Client: Which surface of the target does this binder cover?

Consultant: A largely helical one, with aromatic and aliphatic side chains flanked by arginines, on a YbaB/EbfC family nucleoid-associated protein from Micromonosporaceae. All structures and binding outcomes here are computed, not measured.

Client: The target sequence is: MTRTSDRDANRALQERFAQVYDEYTRMRSGLDEMQQRLARLQVSASSDDGTVTAVVGPRGHLVRLELDPKIYREPDAVVLASQITETVHRATAKAADETSALLGAYLPADSAAMSMIRNNDLGAALKRYDGELAVDTDTDDERGGRDAR

The starting 93-residue minibinder is: MSSKERIKEAIREFAEKNGLDPDEFVEAFEKIVSGVESEEDIAKLAGSELFRQAFIVLYLIGLSSGKLASTDSFLELMDKIFDILIEAEKKLQ

The predicted pose of the binder on its target:
């Protein structure tokens, strides 16, 4: 009687761990799939007159800029620079939306994880780690001494 | 030391080795697993939706930094934490 109860408990434990390892394997594979989809993400936007198109990746970094040759017929550097800047910003905003939509396949909409993403917590993390690009990192003396070398 | 502290130390070591902010990574983990404190609660994380969500967030923070060299480095962290969770559950049996 006691030995039969021990065998049932041992079997239940073995089934629990088998289920947990299987779920972990699926989670590991799902992360790889998500990473590959994010890495392939490219988002484009165009200026209102279609002469500027910007393509950005998932972090909002510029991948490609396409300019219609018609801009050289009546060149205006100030106007062109403004159009490029605006179009890149538009592409970056669109990329944030598409990244959020992609992640919706992997995260519940009401999850703490999705809340952190929506509240731009990833953007804050990015700025903190890119301290060499953003001169306002909060590492007082280290920034001043080491970056100035 | 407790299983939760072992997990937090593993996250810190990973962040330090990759040039990432260890406090930010630990805080993100804590935010997702808010209220998971006891060894019994920690053991229940294995195979849970909460565990999956925590790793997705940590991965995205690492990816956003541009400093995460490969998914393999992050998967090693996942494996280490998973082993801690399994060990914690085995101790409760």
């Amino acid at each position: 009687m006691t030995r039969t109860s021990d065998r049932d408990a041992n079997r239940a434990l073995q089934e629990r761990f088998a289920q947990v390892y299987d779920e972990y394997t699926r989670m590991r594979s799902g992360l790889d799939e998500m990473q590959q989809r994010l890495a392939r993400l490219q988002v484009s936007a165009s200026s209102d007159d279609g002469t500027v198109t910007a393509v950005v990746g998932p972090r909002g970094h510029l991948v490609r800029l396409e300019l219609d040759p018609k801009i050289y017929r009546e060149p205006d550097a100030v106007v062109l620079a403004s159009q490029i800047t605006e179009t890149v910003h538009r592409a970056t905003a669109k990329a944030a939306d598409e990244t959020s939509a992609l992640l919706g396949a992997y995260l519940p909409a009401d999850s703490a994880a999705m809340s952190m993403i929506r509240n731009n917590d990833l953007g804050a993390a990015l700025k903190r780690y890119d301290g060499e690009l953003a001169v306002d990192t909060d590492t007082d003396d280290e920034r001043g001494g080491r970056d100035a070398r | 030391m407790s299983s939760k502290e072992r997990i937090k130390e593993a996250i810190r070591e990973f962040a330090e080795k990759n040039g990432l902010d260890p406090d930010e990574f630990v805080e993100a983990f804590e935010k997702i697993v808010s209220g998971v404190e006891s060894e019994e609660d920690i053991a229940k994380l294995a195979g849970s939706e909460l565990f999956r969500q925590a790793f997705i967030v940590l991965y995205l923070i690492g990816l956003s930094s541009g400093k995460l060299a490969s998914t393999d480095s992050f998967l090693e962290l996942m494996d280490k934490i998973f082993d801690i969770l399994i060990e914690a559950e085995k101790k409760l049996q």

The first trial makes I56V and D79E in the binder. I56 touches target M34 and L107; D79 hydrogen-bonds to target Y24 and pairs with R28. Is predicted binding tightened or loosened?

Consultant: Loosened, by the look of it, so the start remains the working design. V56 adds target L31, while E79 keeps a bond to target Y24 but loses the salt bridge. Either substitution could be responsible.

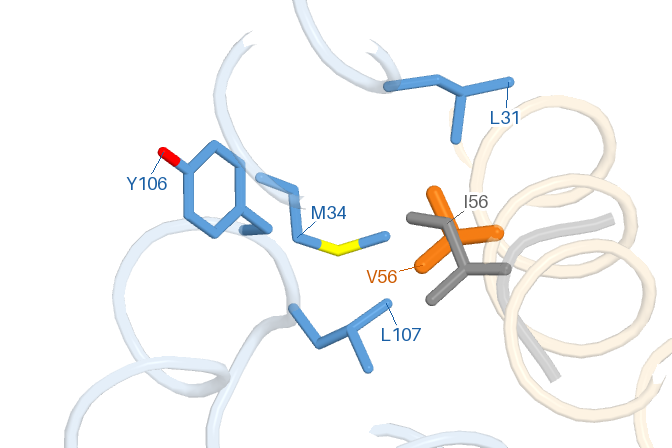
I56V near target L31, M34 and L107, with the old side chain gray, the new orange and target residues blue. Throughout, dashed lines are the polar contacts of just the one model drawn; a bond that most other predictions lack is treated as absent in the text.

Client: Binder L20, in a loop, has no steady target contact. Does L20F leave predicted binding unchanged?

Consultant: Yes, essentially. The ring finds no lasting partner either, which probably explains it. L20 stays.

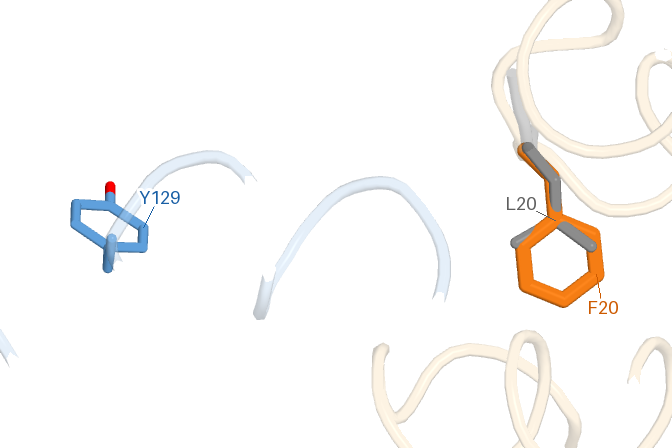
L20F with target Y129.

Client: Binder L63, on helix 4, only grazes target L38 and R59. True or false: L63W weakens predicted binding.

Consultant: False, it is predicted to strengthen, and W63 joins the working design. It rests against target L38, P58 and R59, with a backbone hydrogen bond to R59. The broad ring likely covers surface that leucine hardly reaches.

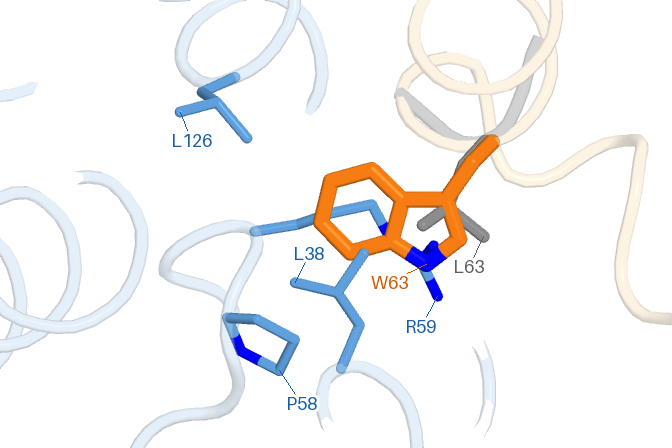
L63W beside target L38, P58 and R59.

Client: Binder K31, on helix 2, touches target M116; binder loop residue A69 has no steady partner. True or false: K31F with A69D would cost some binding.

Consultant: False; the prediction is a gain, and both carry forward. F31 lies against target A112 and M116, while D69 makes a backbone hydrogen bond to target Q35 and a salt bridge with R59. Nonpolar packing, charge pairing or both may help.

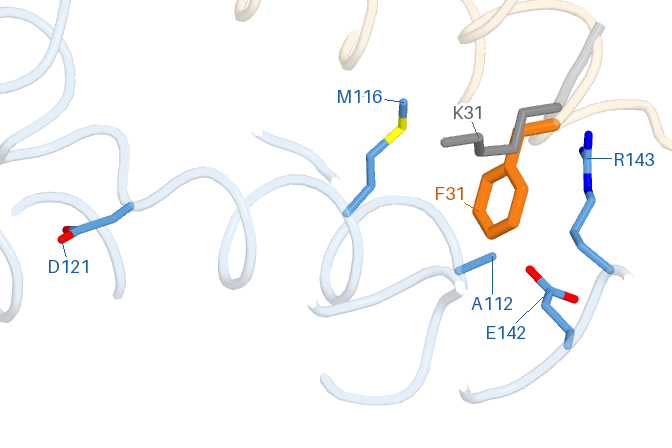
K31F near target A112, M116 and D121.

Client: Next, F31E replaces that ring, and L75Y replaces a helix 5 leucine touching target R28. Is binding tightened or loosened?

Consultant: Seemingly neither, as modelled, so both are dropped. E31 keeps only target M116; Y75 touches target R28 and L31 and hydrogen-bonds to D32 and Q35. A loss and a gain may cancel, or both may matter little.

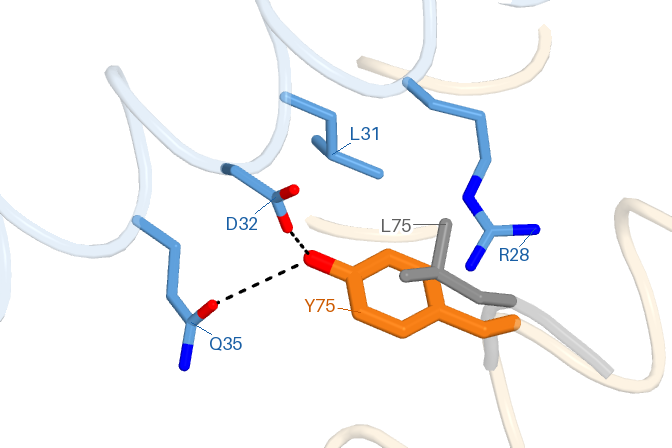
L75Y among target R28, L31, D32 and Q35.

Client: Binder K44, on helix 3, brushes target R16, and binder D79 holds target Y24 and R28. Does K44D with D79L leave binding unchanged?

Consultant: Yes, the prediction is about level, and neither is kept. D44 has no steady contact, and L79 simply leans on target Y24. Aspartate's polar bonds appear replaceable here, perhaps offset by new packing from binder F82 and I86.

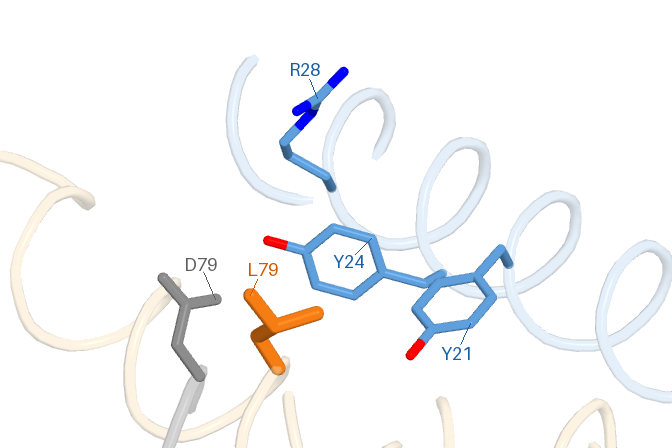
D79L near target Y21, Y24 and R28.

Client: Binder loop residue A46 has a backbone hydrogen bond to target R16; binder S65, on helix 4, has no regular partner. True or false: A46D with S65L makes a weaker binder.

Consultant: False; computed binding barely shifts, and the working design stands. D46 pairs with target R16 and touches V20, while L65 finds nothing steady. The salt bridge may only repay the cost of shedding water.

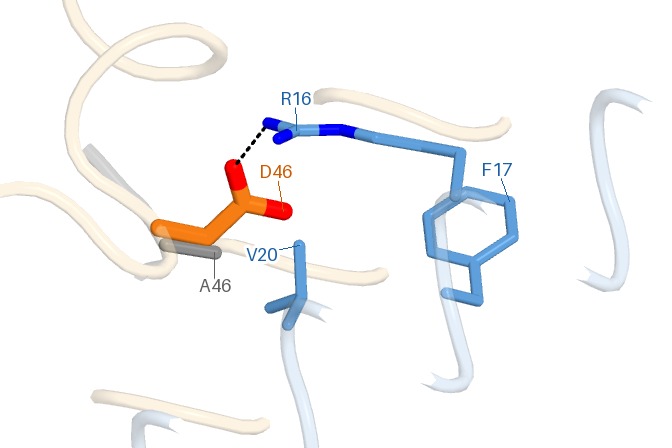
A46D beside target R16, F17 and V20.

Client: Binder R52, on helix 4, touches target M27 and hydrogen-bonds to the backbone of Y106. True or false: R52M, with D79Y at the position holding target Y24 and R28, would cost some binding.

Consultant: True, some predicted binding is lost, so neither stays. M52 still touches target M27, and Y79 touches target Y24, but both lose their polar bonds. Since D79L appears tolerated, I suspect the missing arginine, though tyrosine's bulk could also hurt.

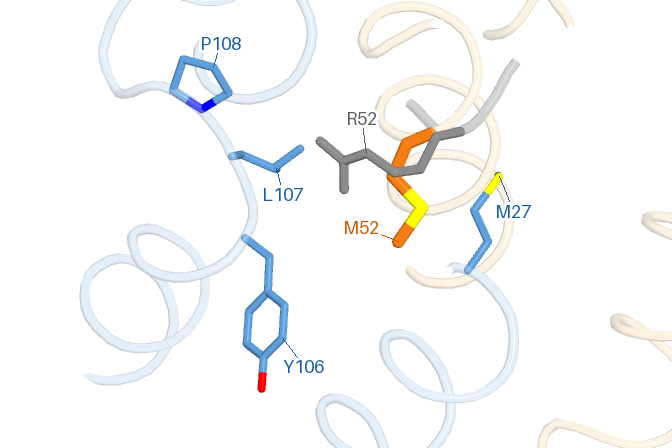
R52M near target M27 and Y106.

Client: On helix 4, binder Y59 meets target L31, M34 and Q35, and binder W63 covers target L38, P58 and R59. With Y59F and W63Y, is binding tightened or loosened?

Consultant: Neither, by the prediction, so they are set aside. Both rings keep the same contacts, suggesting that aromatic packing counts for more than the particular ring.

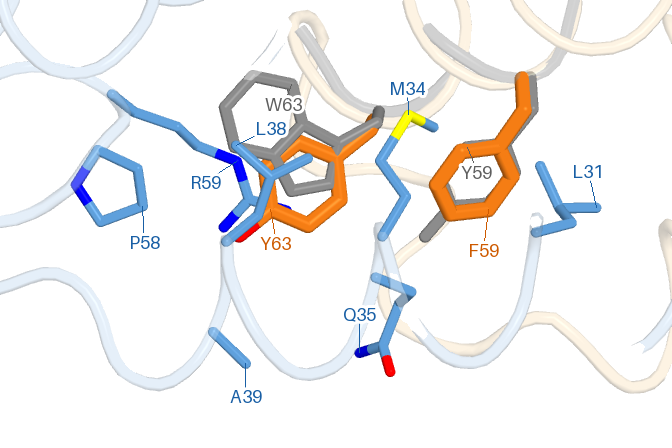
W63Y and Y59F with target L31, M34, Q35, L38, P58 and R59.

Client: Binder E89, on helix 5, pairs with target R16 and touches F17. Does E89M leave binding unchanged?

Consultant: Yes, much the same in the model, and E89 stays. Methionine touches target F17 and V20, so nonpolar contact may make up for the salt bridge.

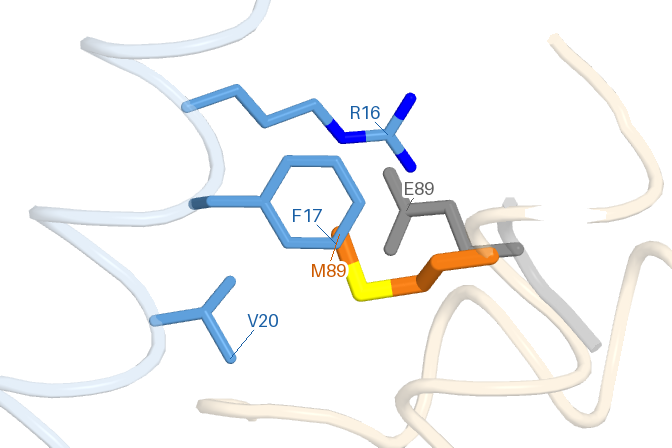
E89M near target R16, F17 and V20.

Client: Binder L60, on helix 4, nestles among target M34, L103 and L122; binder K90, on helix 5, touches target F17. True or false: L60R with K90H makes a weaker binder.

Consultant: True, it is predicted to be far weaker, and both are rejected. No reliable bound arrangement emerges, so new contacts are unknown. A charge forced into a greasy patch is the likely cause, although K90H is not cleared.

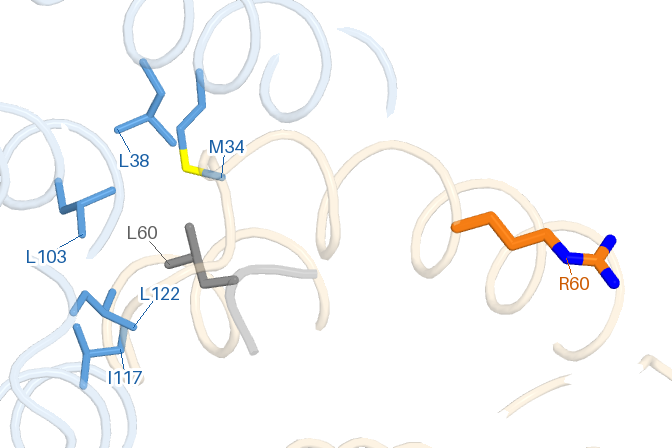
L60R, overlaid on the earlier design's pose, with target M34, L103 and L122.

Client: True or false: L60E at that same site, with D21N at a binder loop position lacking steady contact, would cost some binding.

Consultant: True, modelled binding falls, and neither is adopted. N21 remains unengaged, while E60 touches target L103 and I117 but not M34 or L122. Both charges fare poorly, suggesting that this patch needs a nonpolar partner.

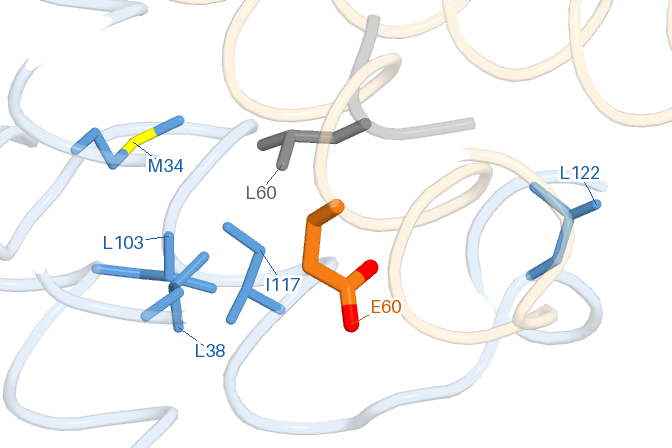
L60E among target M34, L103, I117 and L122.

Client: Binder F51, on helix 4, touches target Y24 and M27; binder F74, on helix 5, touches target L31. With F51L and F74M, is predicted binding tightened or loosened?

Consultant: Tightened, it appears, and both enter the working design. L51 keeps target M27, and M74 keeps target L31. Binder A46 and L75 gain contact with target V20 and L31, respectively. Slimmer side chains may let the helices settle better, but neither substitution earns sole credit.

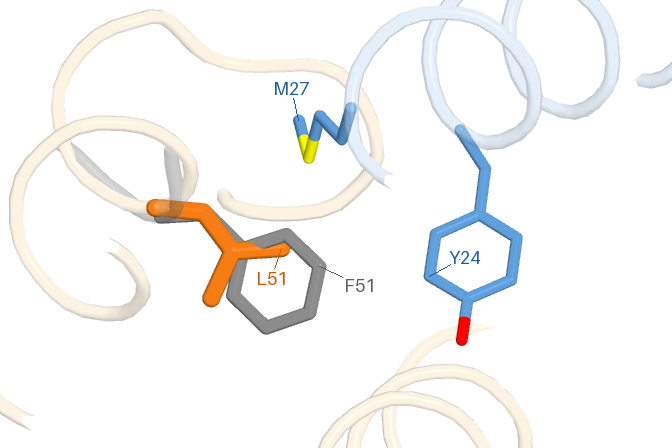
F51L beside target Y24 and M27.

Client: Binder A46 now touches target V20, and binder R52 still holds target M27 and Y106. Does A46S with R52T leave binding unchanged?

Consultant: No, predicted binding goes down, so both are discarded. S46 hydrogen-bonds to target E23, but T52 scarcely reaches target M27 and loses the Y106 bond. That loss accompanies both setbacks involving R52, implicating it without proof.

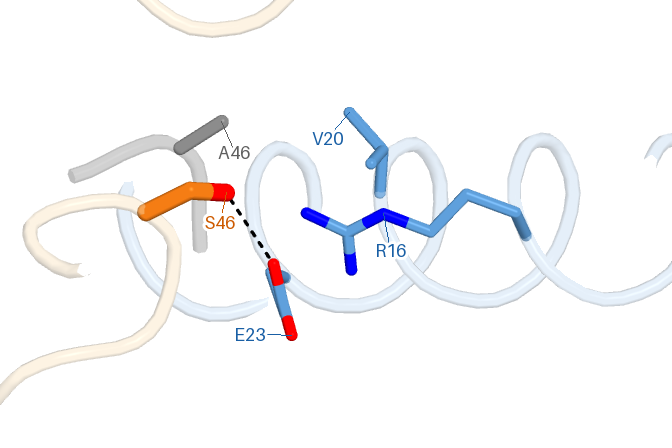
A46S near target R16, V20 and E23.

Client: Binder D21 has no steady partner, and binder K44 skims target R16. True or false: D21K with K44R makes a weaker binder.

Consultant: False; expected binding hardly moves, and neither is kept. K21 comes near the like-charged target K127, and R44 still only skims target R16. Both are probably too peripheral to matter.

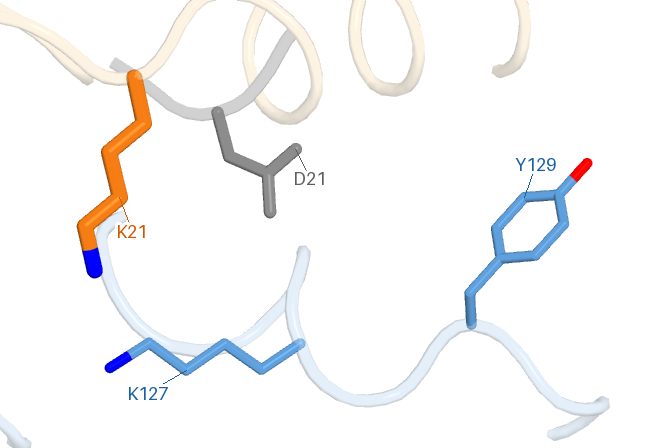
D21K with target K127 and Y129.

Client: Binder I86, on helix 5, rests on target F17. True or false: I86M would cost some binding.

Consultant: False; predicted binding is retained, and I86 stays. Methionine keeps target F17 and also reaches Y21, but the extra contact brings no evident benefit.

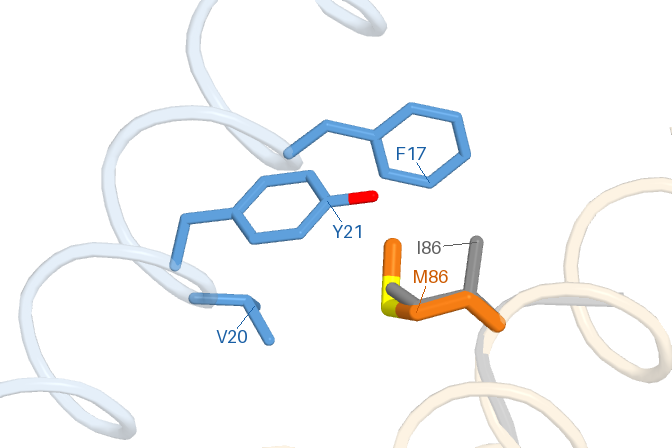
I86M near target F17, V20 and Y21.

Client: With W63Y alone, replacing the binder's ring on target L38, P58 and R59, is binding tightened or loosened?

Consultant: Seemingly neither, as computed, so W63 remains. Tyrosine preserves those contacts and the backbone hydrogen bond, so a smaller aromatic seems sufficient.

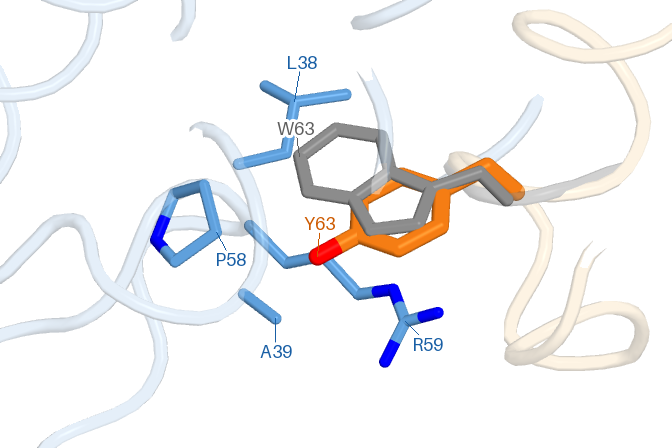
W63Y beside target L38, P58 and R59.

Client: Binder I56, on helix 4, touches target M34 and L107, and binder K90 touches target F17. Does I56V with K90L leave binding unchanged?

Consultant: Yes, the prediction is about level, and neither is adopted. Both side chains keep their partners. Valine's apparent tolerance hints that D79E causes the first trial's loss, though the surrounding design differs.

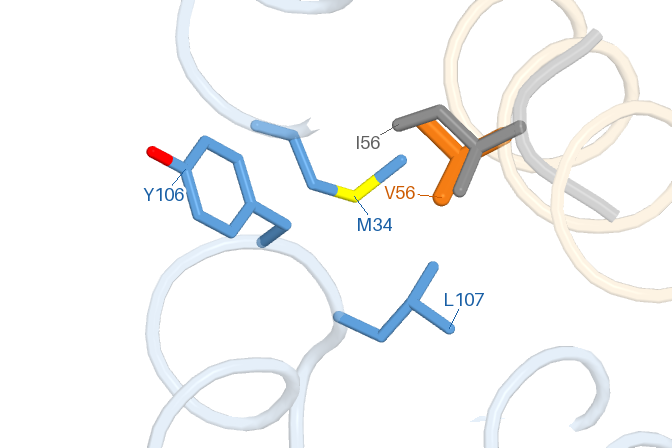
I56V near target M34, Y106 and L107.

Client: Which design ranks best overall?

Consultant: The one carrying K31F, F51L, L63W, A69D and F74M. It is predicted to bind far better than the start, with a confidently modelled interface.

Its sequence is: MSSKERIKEAIREFAEKNGLDPDEFVEAFEFIVSGVESEEDIAKLAGSELLRQAFIVLYLIGWSSGKLDSTDSMLELMDKIFDILIEAEKKLQ

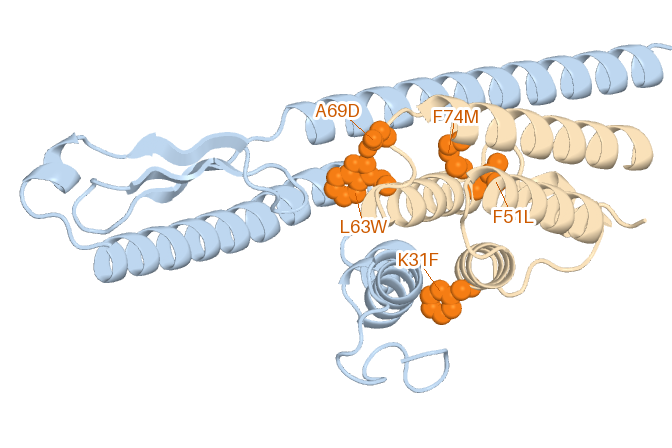
The whole final complex, with the target pale blue, the binder pale orange and side chains that differ from the start as orange spheres.

Client: What does this target want from a binder?

Consultant: The predictions favor a mostly nonpolar face on binder helices 4 and 5. Binder I56, Y59 and L60 gather around target M34, while binder M78, F82 and I86 follow the target helix from F17 to R28. An aromatic at binder position 63, tryptophan or tyrosine, has the clearest support, covering target L38, P58 and R59.

They also favor two binder pairs whose members cannot be credited separately: F31 on target A112 and M116 together with D69 beside target R59, and the slimmer L51 and M74 on target M27 and L31.

They argue for keeping binder R52, which reaches the backbone of target Y106, and for caution with glutamate or tyrosine at binder position 79. Changes around the rim offer little. Above all, they disfavor a charge at binder position 60, where leucine meets the target's nonpolar patch.